# Redesigning a minibinder against a DUF1273 domain-containing protein

Target, a DUF1273 domain-containing protein from *Christensenella hongkongensis*: MYEYEKAVLSKSKHKICGLWFCEIADNKKEIIREQAVDKIENEILNGRQTFALPFLGFGNTLAFEIAMELRNKHYLSLIGVLPYPSFISSLPCPEKEFWQKAYAATDWCITADQEPCQTRDEIYRKCAKGLVSACKQFIIGYTGMPNMPTFEFIQAAQKEPLAFSGYITDLGK

Starting binder, a 64-residue minibinder: MPVVLERKDGSELIIDVSMFSELLGKSEDEIAKLIIERLKEKGIDPEEATHKDVYKALFEIAAE

The predicted pose of the binder on its target:
């Protein structure tokens, strides 16, 4: 993350809500969409109109789609989180095409680190670090048991109890 | 209230600036003026600016 971004975000984290979704089974997506919409609208009612999400994983494609659906209704802002600057260009299709379009549609994109990484676990940890550094509130979507990257993110966010004021949403079992 | 920039084709670029308005202690109208000034300093026509051009200007203003 660039120094000018760190300077701004350290003072504005309370205005930004992070979104992080596990991959969701197709038969659960409508229920999760309904619950996510309710929680995002509640954040907007509480004065948080800026949302951040990692440009990583199939679960977060759903989070992005939901946020875009609400964007014109509520004039919310979207910030993408990349693990490193060239991440999207390194992705295989069709994932690359999706996140290229998402990048073009978002208001801003921050990078957690400047150096590329090669392991999936490091990529997820960089995105988690970037999201936790930028946000004090979170909507975390999963069904049943969160996958390991999501479980690690929940633990990282909860280690900062004065900074964490979010929702951990089990959107179905 | 969002900042609204009219584009050359008559459409509107609509940007929520509530995070920056609170951070800077400035109204949306004051923020709009600062954005336009910064875009012109960067050689960017405000009627052609993208969401990212505007947000970069906002981050720069807020970091000063």

Every structure and binding outcome below was computed; these are presumably reasonable guesses from a structure prediction model, not measurements.

## 1. Phe59→Tyr with Ala63→Gly

The predicted verdict on Phe59→Tyr with Ala63→Gly was greatly reduced binding. Both residues sit on the binder's helix 3. Phe59 had been buried against the target's Tyr4, Glu5, Val8, Leu9 and Trp108, while Ala63 touched Tyr4. The model settled on no reliable pose for the variant, so its new contacts are unknown. Tyrosine's added hydroxyl may have suited this largely greasy pocket poorly, but the edits came together and neither can be blamed alone. The starting design remained the running best.

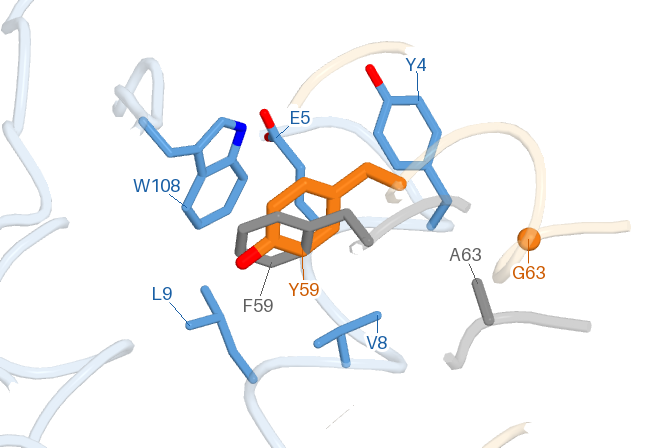
Phe59→Tyr and Ala63→Gly, old side chains in gray and new ones in orange, with target residues Tyr4, Glu5, Val8, Leu9 and Trp108 in blue. The close-ups each come from a single predicted structure, whose polar contacts are dashed; the text follows the consensus of the predictions, so the two can differ.

## 2. Ile14→Asn

In the model, Ile14→Asn seemed to diminish affinity severely. Ile14, on the binder's strand 2, had rested against the target's Tyr75, a contact between a greasy side chain and an aromatic ring. Asparagine is polar and offers little to such a surface, which may explain the loss. The variant's own placement was too uncertain to read contacts from. The edit was dropped.

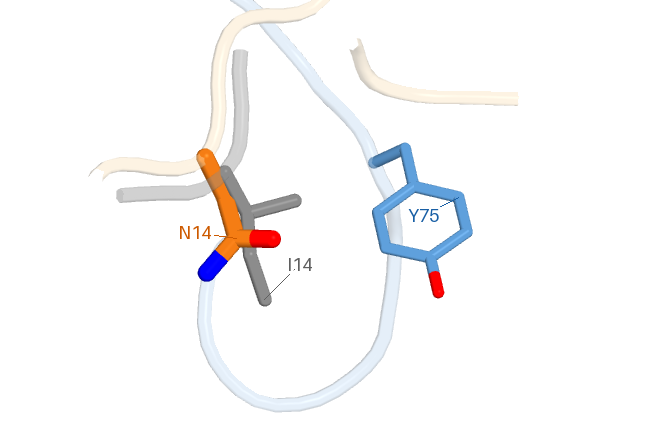
Ile14→Asn beside target residue Tyr75.

## 3. Ala62→Leu

With Ala62→Leu, the binder was expected to bind far less tightly. Ala62 lies on helix 3, where its small side chain met the target's Val8. Leucine is just as hydrophobic but much larger, so the likelier problem was size: the extra bulk may not have fitted. Without a dependable pose, that remains an inference. The running best was still the starting design.

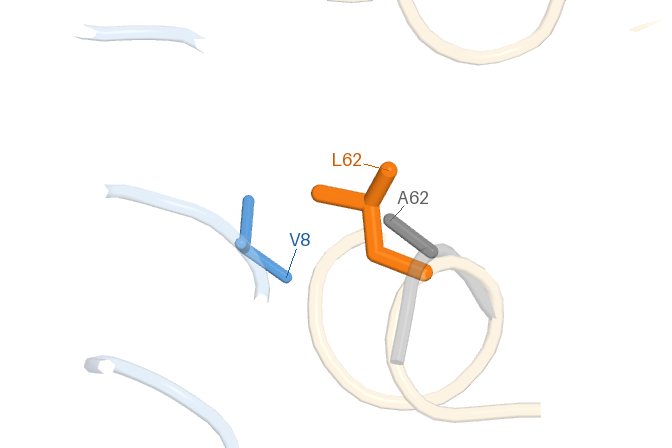
Ala62→Leu laid onto the earlier design's pose, with target residue Val8.

## 4. Lys52→Met with Tyr55→Phe

The predicted verdict on Lys52→Met with Tyr55→Phe was reduced binding. On helix 3, Lys52 had hydrogen-bonded to the target's backbone at Tyr103 and Thr106 and to Thr106's side chain, while also lying against Tyr103 and Trp108. Met52 kept the packing but lost all the hydrogen bonds. Phe55 still packed on Asp107 and Trp108 and now touched Ser77, but gave up Tyr55's hydrogen bond to Ser77. The lost polar contacts probably mattered, though the trial cannot say whose counted most. Neither edit was kept.

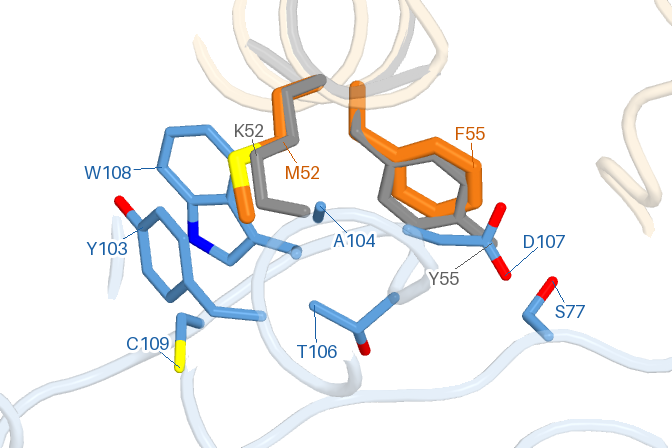
Lys52→Met and Tyr55→Phe, with target residues Ser77, Tyr103, Ala104, Thr106, Asp107, Trp108 and Cys109.

## 5. Tyr55→Trp

Tyr55→Trp seemed to enhance affinity, by the model's estimate. Like Phe55 before it, Trp55 lost the hydrogen bond to the target's Ser77. It packed on Ser77, Asp107 and Trp108, however, and also reached Ile79. The larger aromatic surface plausibly repaid the lost hydrogen bond. Elsewhere, the binder's Asp16 gained a hydrogen bond to Gln49, while Met19 lost its contact with Lys15. Trp55 was carried forward in the new running best.

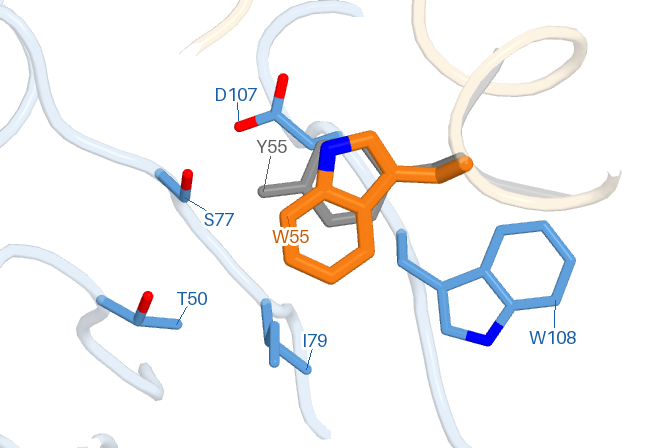
Tyr55→Trp, with target residues Thr50, Ser77, Ile79, Asp107 and Trp108.

## 6. Trp55→Glu

With Trp55→Glu, the binder was expected to bind much less tightly. The edit replaced the broad aromatic ring that had covered the target's Ser77, Ile79, Asp107 and Trp108 with a smaller, negatively charged side chain. Glutamate cannot supply that aromatic surface, and its charge would be unwelcome near Asp107. This is inferred from chemistry alone, since the variant's pose was unreliable. Trp55 stayed.

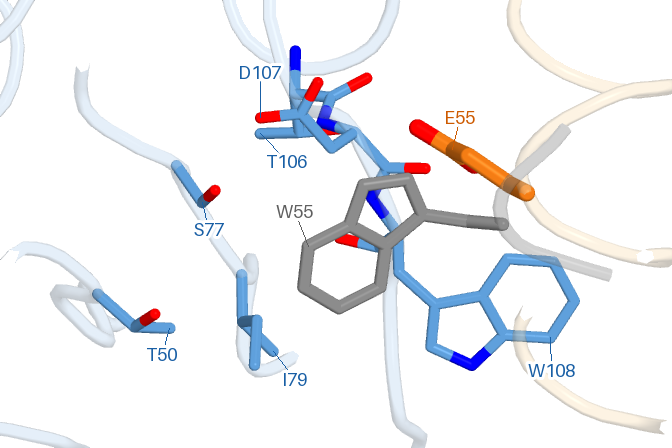
Trp55→Glu laid onto the earlier design's pose, with target residues Thr50, Ser77, Ile79, Thr106, Asp107 and Trp108.

## 7. Arg7→Gln with Ser18→Asp

The predicted verdict on Arg7→Gln with Ser18→Asp was improved binding. Residue 7, on strand 1, had no lasting contact with the target before or after. Ser18, on helix 1, had only grazed Lys15, Gln49 and Thr50. Asp18 formed a salt bridge with the target's Lys15 and packed on Gln49, and the binder's Met19 regained its contact with Lys15. Opposite charges offer a natural explanation at residue 18, but a contribution from Gln7 cannot be excluded. Both edits joined the running best.

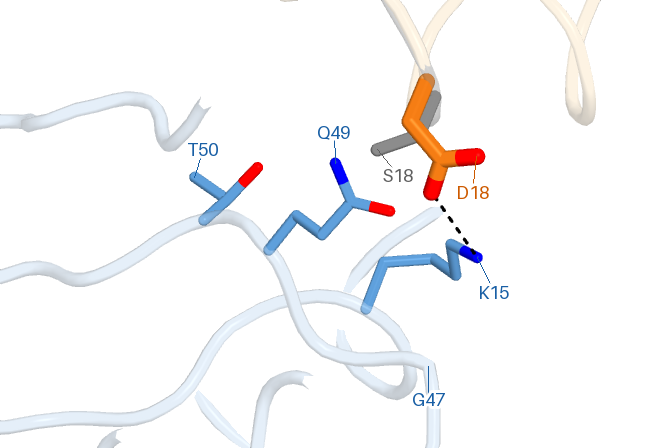
Ser18→Asp, with target residues Lys15, Gly47, Gln49 and Thr50.

## 8. Met19→Ile

Met19→Ile seemed to leave affinity intact, as modelled. Met19, on helix 1, had packed on the target's Ser12, Lys15 and Ile16. Ile19 kept Ser12 and Lys15 but lost Ile16, while the neighboring Phe20 of the binder picked up Val8. Exchanging one hydrophobic side chain for another may simply have been tolerated here. The running best kept Met19.

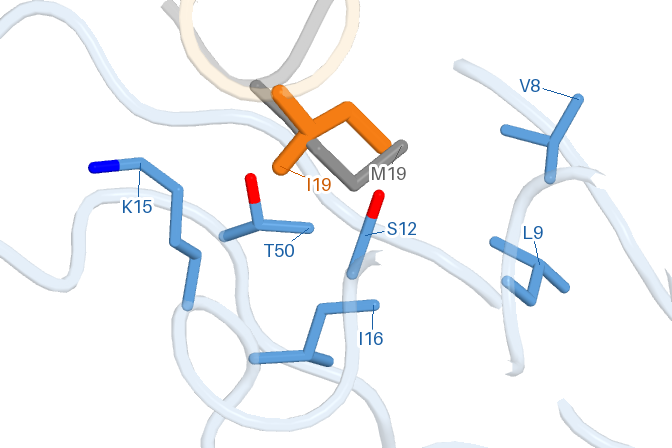
Met19→Ile, with target residues Val8, Leu9, Ser12, Lys15, Ile16 and Thr50.

## 9. Asp18→Leu with Phe59→Val

With Asp18→Leu and Phe59→Val together, the binder was expected to bind less tightly. Leu18 still packed on the target's Gln49 but could not keep the salt bridge with Lys15. Val59, smaller than phenylalanine, held Tyr4, Val8 and Trp108 but let go of Glu5 and Leu9. Nearby, Glu22 lost its contacts with His14 and its packing on Lys15, although Met19 and Leu23 made some new ones. Lost charge pairing and lost hydrophobic surface are both plausible causes, and the trial does not separate them. Asp18 and Phe59 were retained.

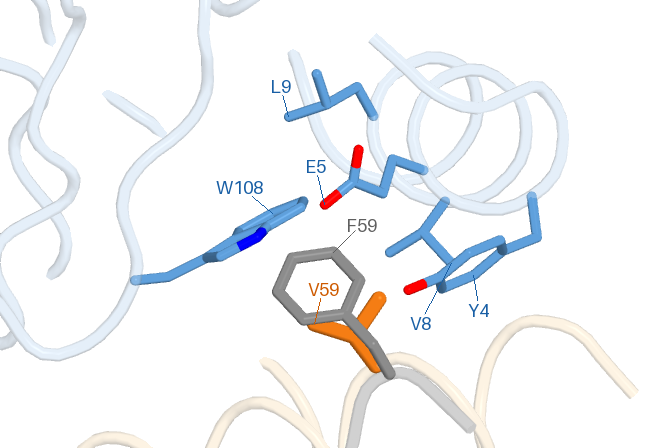
Phe59→Val, with target residues Tyr4, Glu5, Val8, Leu9 and Trp108.

## 10. Val3→Ile

The predicted verdict on Val3→Ile was reduced binding. Residue 3, on strand 1, had no steady contact with the target in either version. The changes appeared elsewhere: Asp16 no longer packed on Tyr75 and Leu76, and Asp18 no longer packed on Gln49. How a slightly larger residue at position 3 would cause this is not clear from the contacts. Val3 stayed.

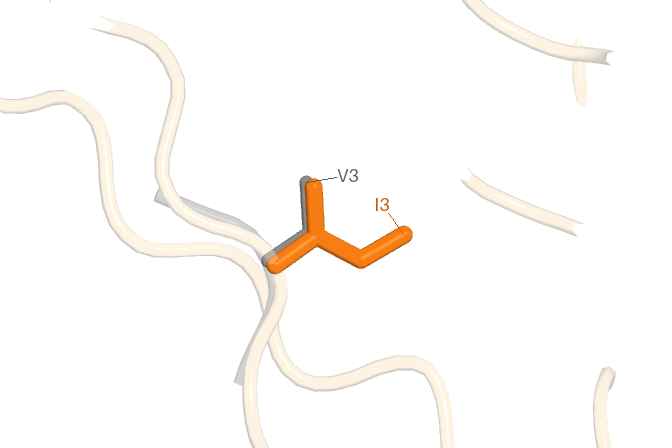
Val3→Ile, with no target residue close enough to be drawn.

## 11. Phe59→Tyr

Phe59→Tyr, now tested alone, seemed to diminish affinity greatly in the model. Phe59 had again been packed among the target's Tyr4, Glu5, Val8, Leu9 and Trp108. Tyrosine keeps the aromatic ring and adds a hydroxyl, so the added polar group is the natural suspect. The pose was too uncertain to show where it went. Phe59 remained in the running best.

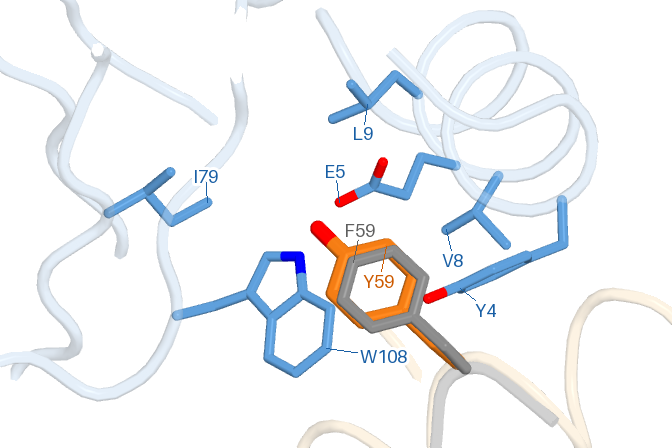
Phe59→Tyr, with target residues Tyr4, Glu5, Val8, Leu9, Ile79 and Trp108.

## 12. Trp55→Tyr

With Trp55→Tyr, the binder was expected to bind far less tightly. This restored the starting residue on helix 3. Tyr55 recovered its hydrogen bond to the target's Ser77 and still packed on Asp107 and Trp108, but lost Ile79. Lys52 also lost its packing on Trp108, while Ala62 gained Val8. The smaller aromatic surface probably cost more than the hydrogen bond returned, in keeping with the earlier gain from tryptophan. Trp55 was kept.

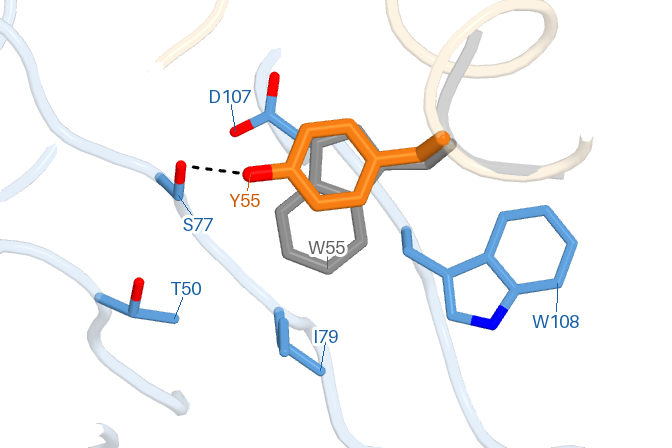
Trp55→Tyr, with target residues Thr50, Ser77, Ile79, Asp107 and Trp108.

## 13. Lys56→His with Phe59→Glu

The predicted verdict on Lys56→His with Phe59→Glu was greatly reduced binding. Lys56, on helix 3, had lain against the target's Trp108, and Phe59 had filled the neighboring pocket. Glutamate would put a negative charge in that hydrophobic site, close to the target's own Glu5, which is a likely source of trouble. The contribution of His56 is unknown, and no trustworthy pose emerged. Neither edit was adopted.

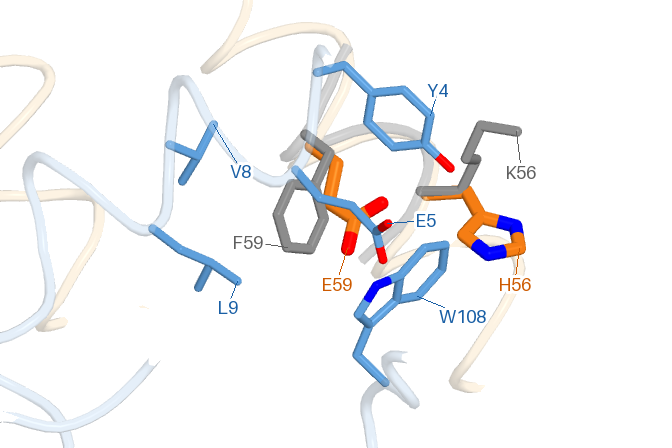
Phe59→Glu and Lys56→His laid onto the earlier design's pose, with target residues Tyr4, Glu5, Val8, Leu9 and Trp108.

## 14. His51→Arg

His51→Arg seemed to enhance affinity, according to the prediction. His51, on helix 3, had hydrogen-bonded to the target's Asp107. Arg51 formed a salt bridge with Asp107 and packed on Arg71, Thr106 and Asp107. It also came close to the like charge of the target's Arg71, and Met19 lost its contact with Lys15. The attraction to Asp107 and the wider contact presumably outweighed those drawbacks. Arg51 entered the new running best.

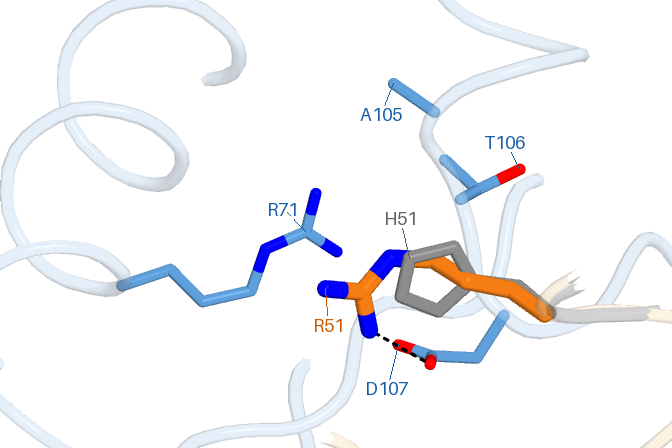
His51→Arg, with target residues Arg71, Ala105, Thr106 and Asp107.

## 15. Phe59→Thr

With Phe59→Thr, the binder was expected to bind less tightly. Thr59 kept only the contact with the target's Trp108, losing Tyr4, Glu5, Val8 and Leu9. Lys52 and Lys56 also stopped packing on Trp108, and Glu22 lost its salt bridge with Lys15. A small, partly polar side chain probably could not fill the space left by phenylalanine. Phe59 was retained.

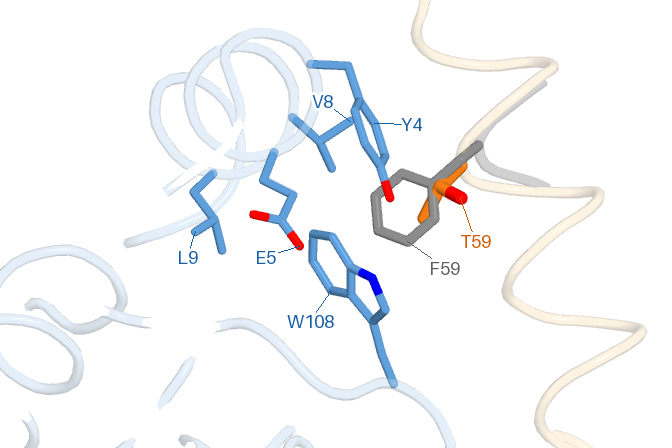
Phe59→Thr, with target residues Tyr4, Glu5, Val8, Leu9 and Trp108.

## 16. Asp16→Asn

The predicted verdict on Asp16→Asn was unchanged binding. In its loop, Asp16 had hydrogen-bonded to the target's Gln49 and Ser77, with a further bond to Ser77 from its own backbone. Asn16 kept the Gln49 bond and the backbone bond, and gained one to Tyr75's backbone. Farther away, Lys56 gained contacts with Tyr4 and Glu5, while Glu22 lost His14. Both side chains are polar and can hydrogen-bond, which may be why the swap was tolerated. Asp16 stayed.

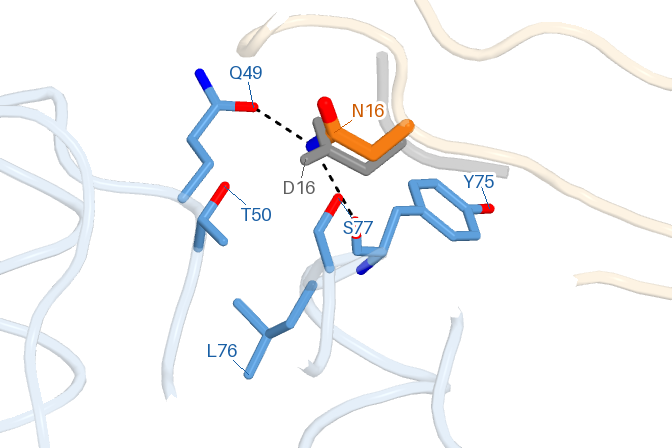
Asp16→Asn, with target residues Gln49, Thr50, Tyr75, Leu76 and Ser77.

## 17. Asp16→Asn with Lys56→Ile

Asp16→Asn with Lys56→Ile seemed to diminish affinity in the model. Asn16 again bonded to the target's Gln49 and Tyr75 backbone, and Ile56 still packed on Trp108. Because Asp16→Asn alone had been neutral, suspicion falls on Ile56. Isoleucine lacks lysine's positive charge, useful near the target's Glu5, but the contacts do not settle the matter. Neither edit was kept.

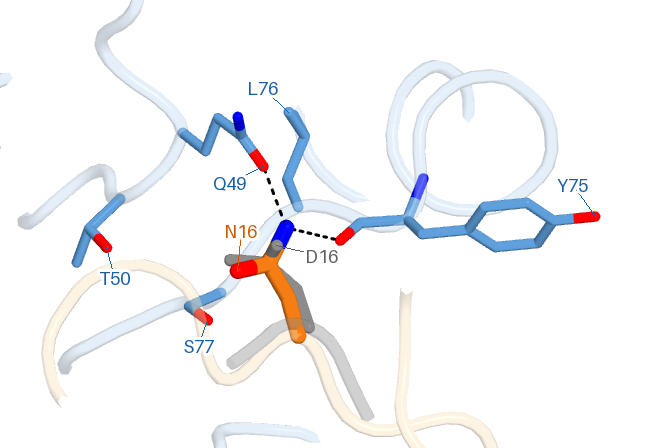
Asp16→Asn, with target residues Gln49, Thr50, Tyr75, Leu76 and Ser77.

## The overall best

The best design overall was the one reached in trial 14, carrying Arg7→Gln, Ser18→Asp, His51→Arg and Tyr55→Trp. It was predicted to bind far better than the starting design.

Final binder: MPVVLEQKDGSELIIDVDMFSELLGKSEDEIAKLIIERLKEKGIDPEEATRKDVWKALFEIAAE

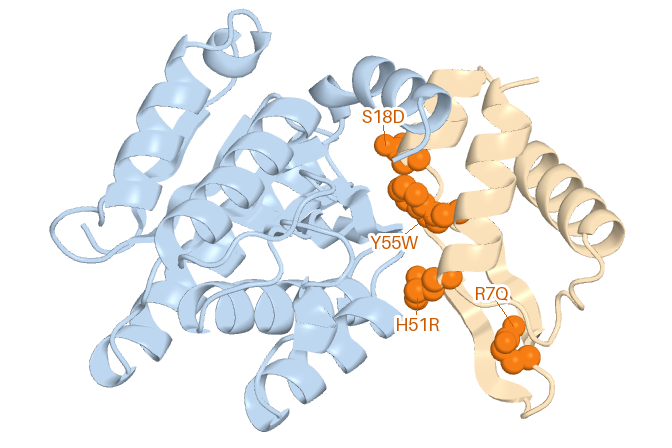
The whole final complex, target in pale blue and binder in pale orange, with the side chains that differ from the start as orange spheres.

## What this target wants from a binder

The predictions favor a helix 3 that presents large hydrophobic surface to the target's Trp108 and its neighbors. Position 59 wants phenylalanine: tyrosine and threonine each did worse alone, and valine and glutamate did worse in company. Position 55 wants tryptophan, with tyrosine and glutamate both far weaker. Position 62 appears to need something small, such as alanine.

Around that core, charge should match the target. Arginine at 51 suits Asp107, and aspartate at 18 suits Lys15, though its gain was shared with Gln7. Lysine looks best kept at 52, for its hydrogen bonds around Thr106, and at 56, although both were tested only alongside other edits.

At the edge, position 14 favors a hydrophobic residue against Tyr75. Position 16 accepted aspartate or asparagine, and position 19 methionine or isoleucine. Position 3 is best left as valine, for reasons the contacts do not reveal.

What to avoid is polar or charged groups in the Phe59 pocket, loss of aromatic surface at 55, and added bulk at 62.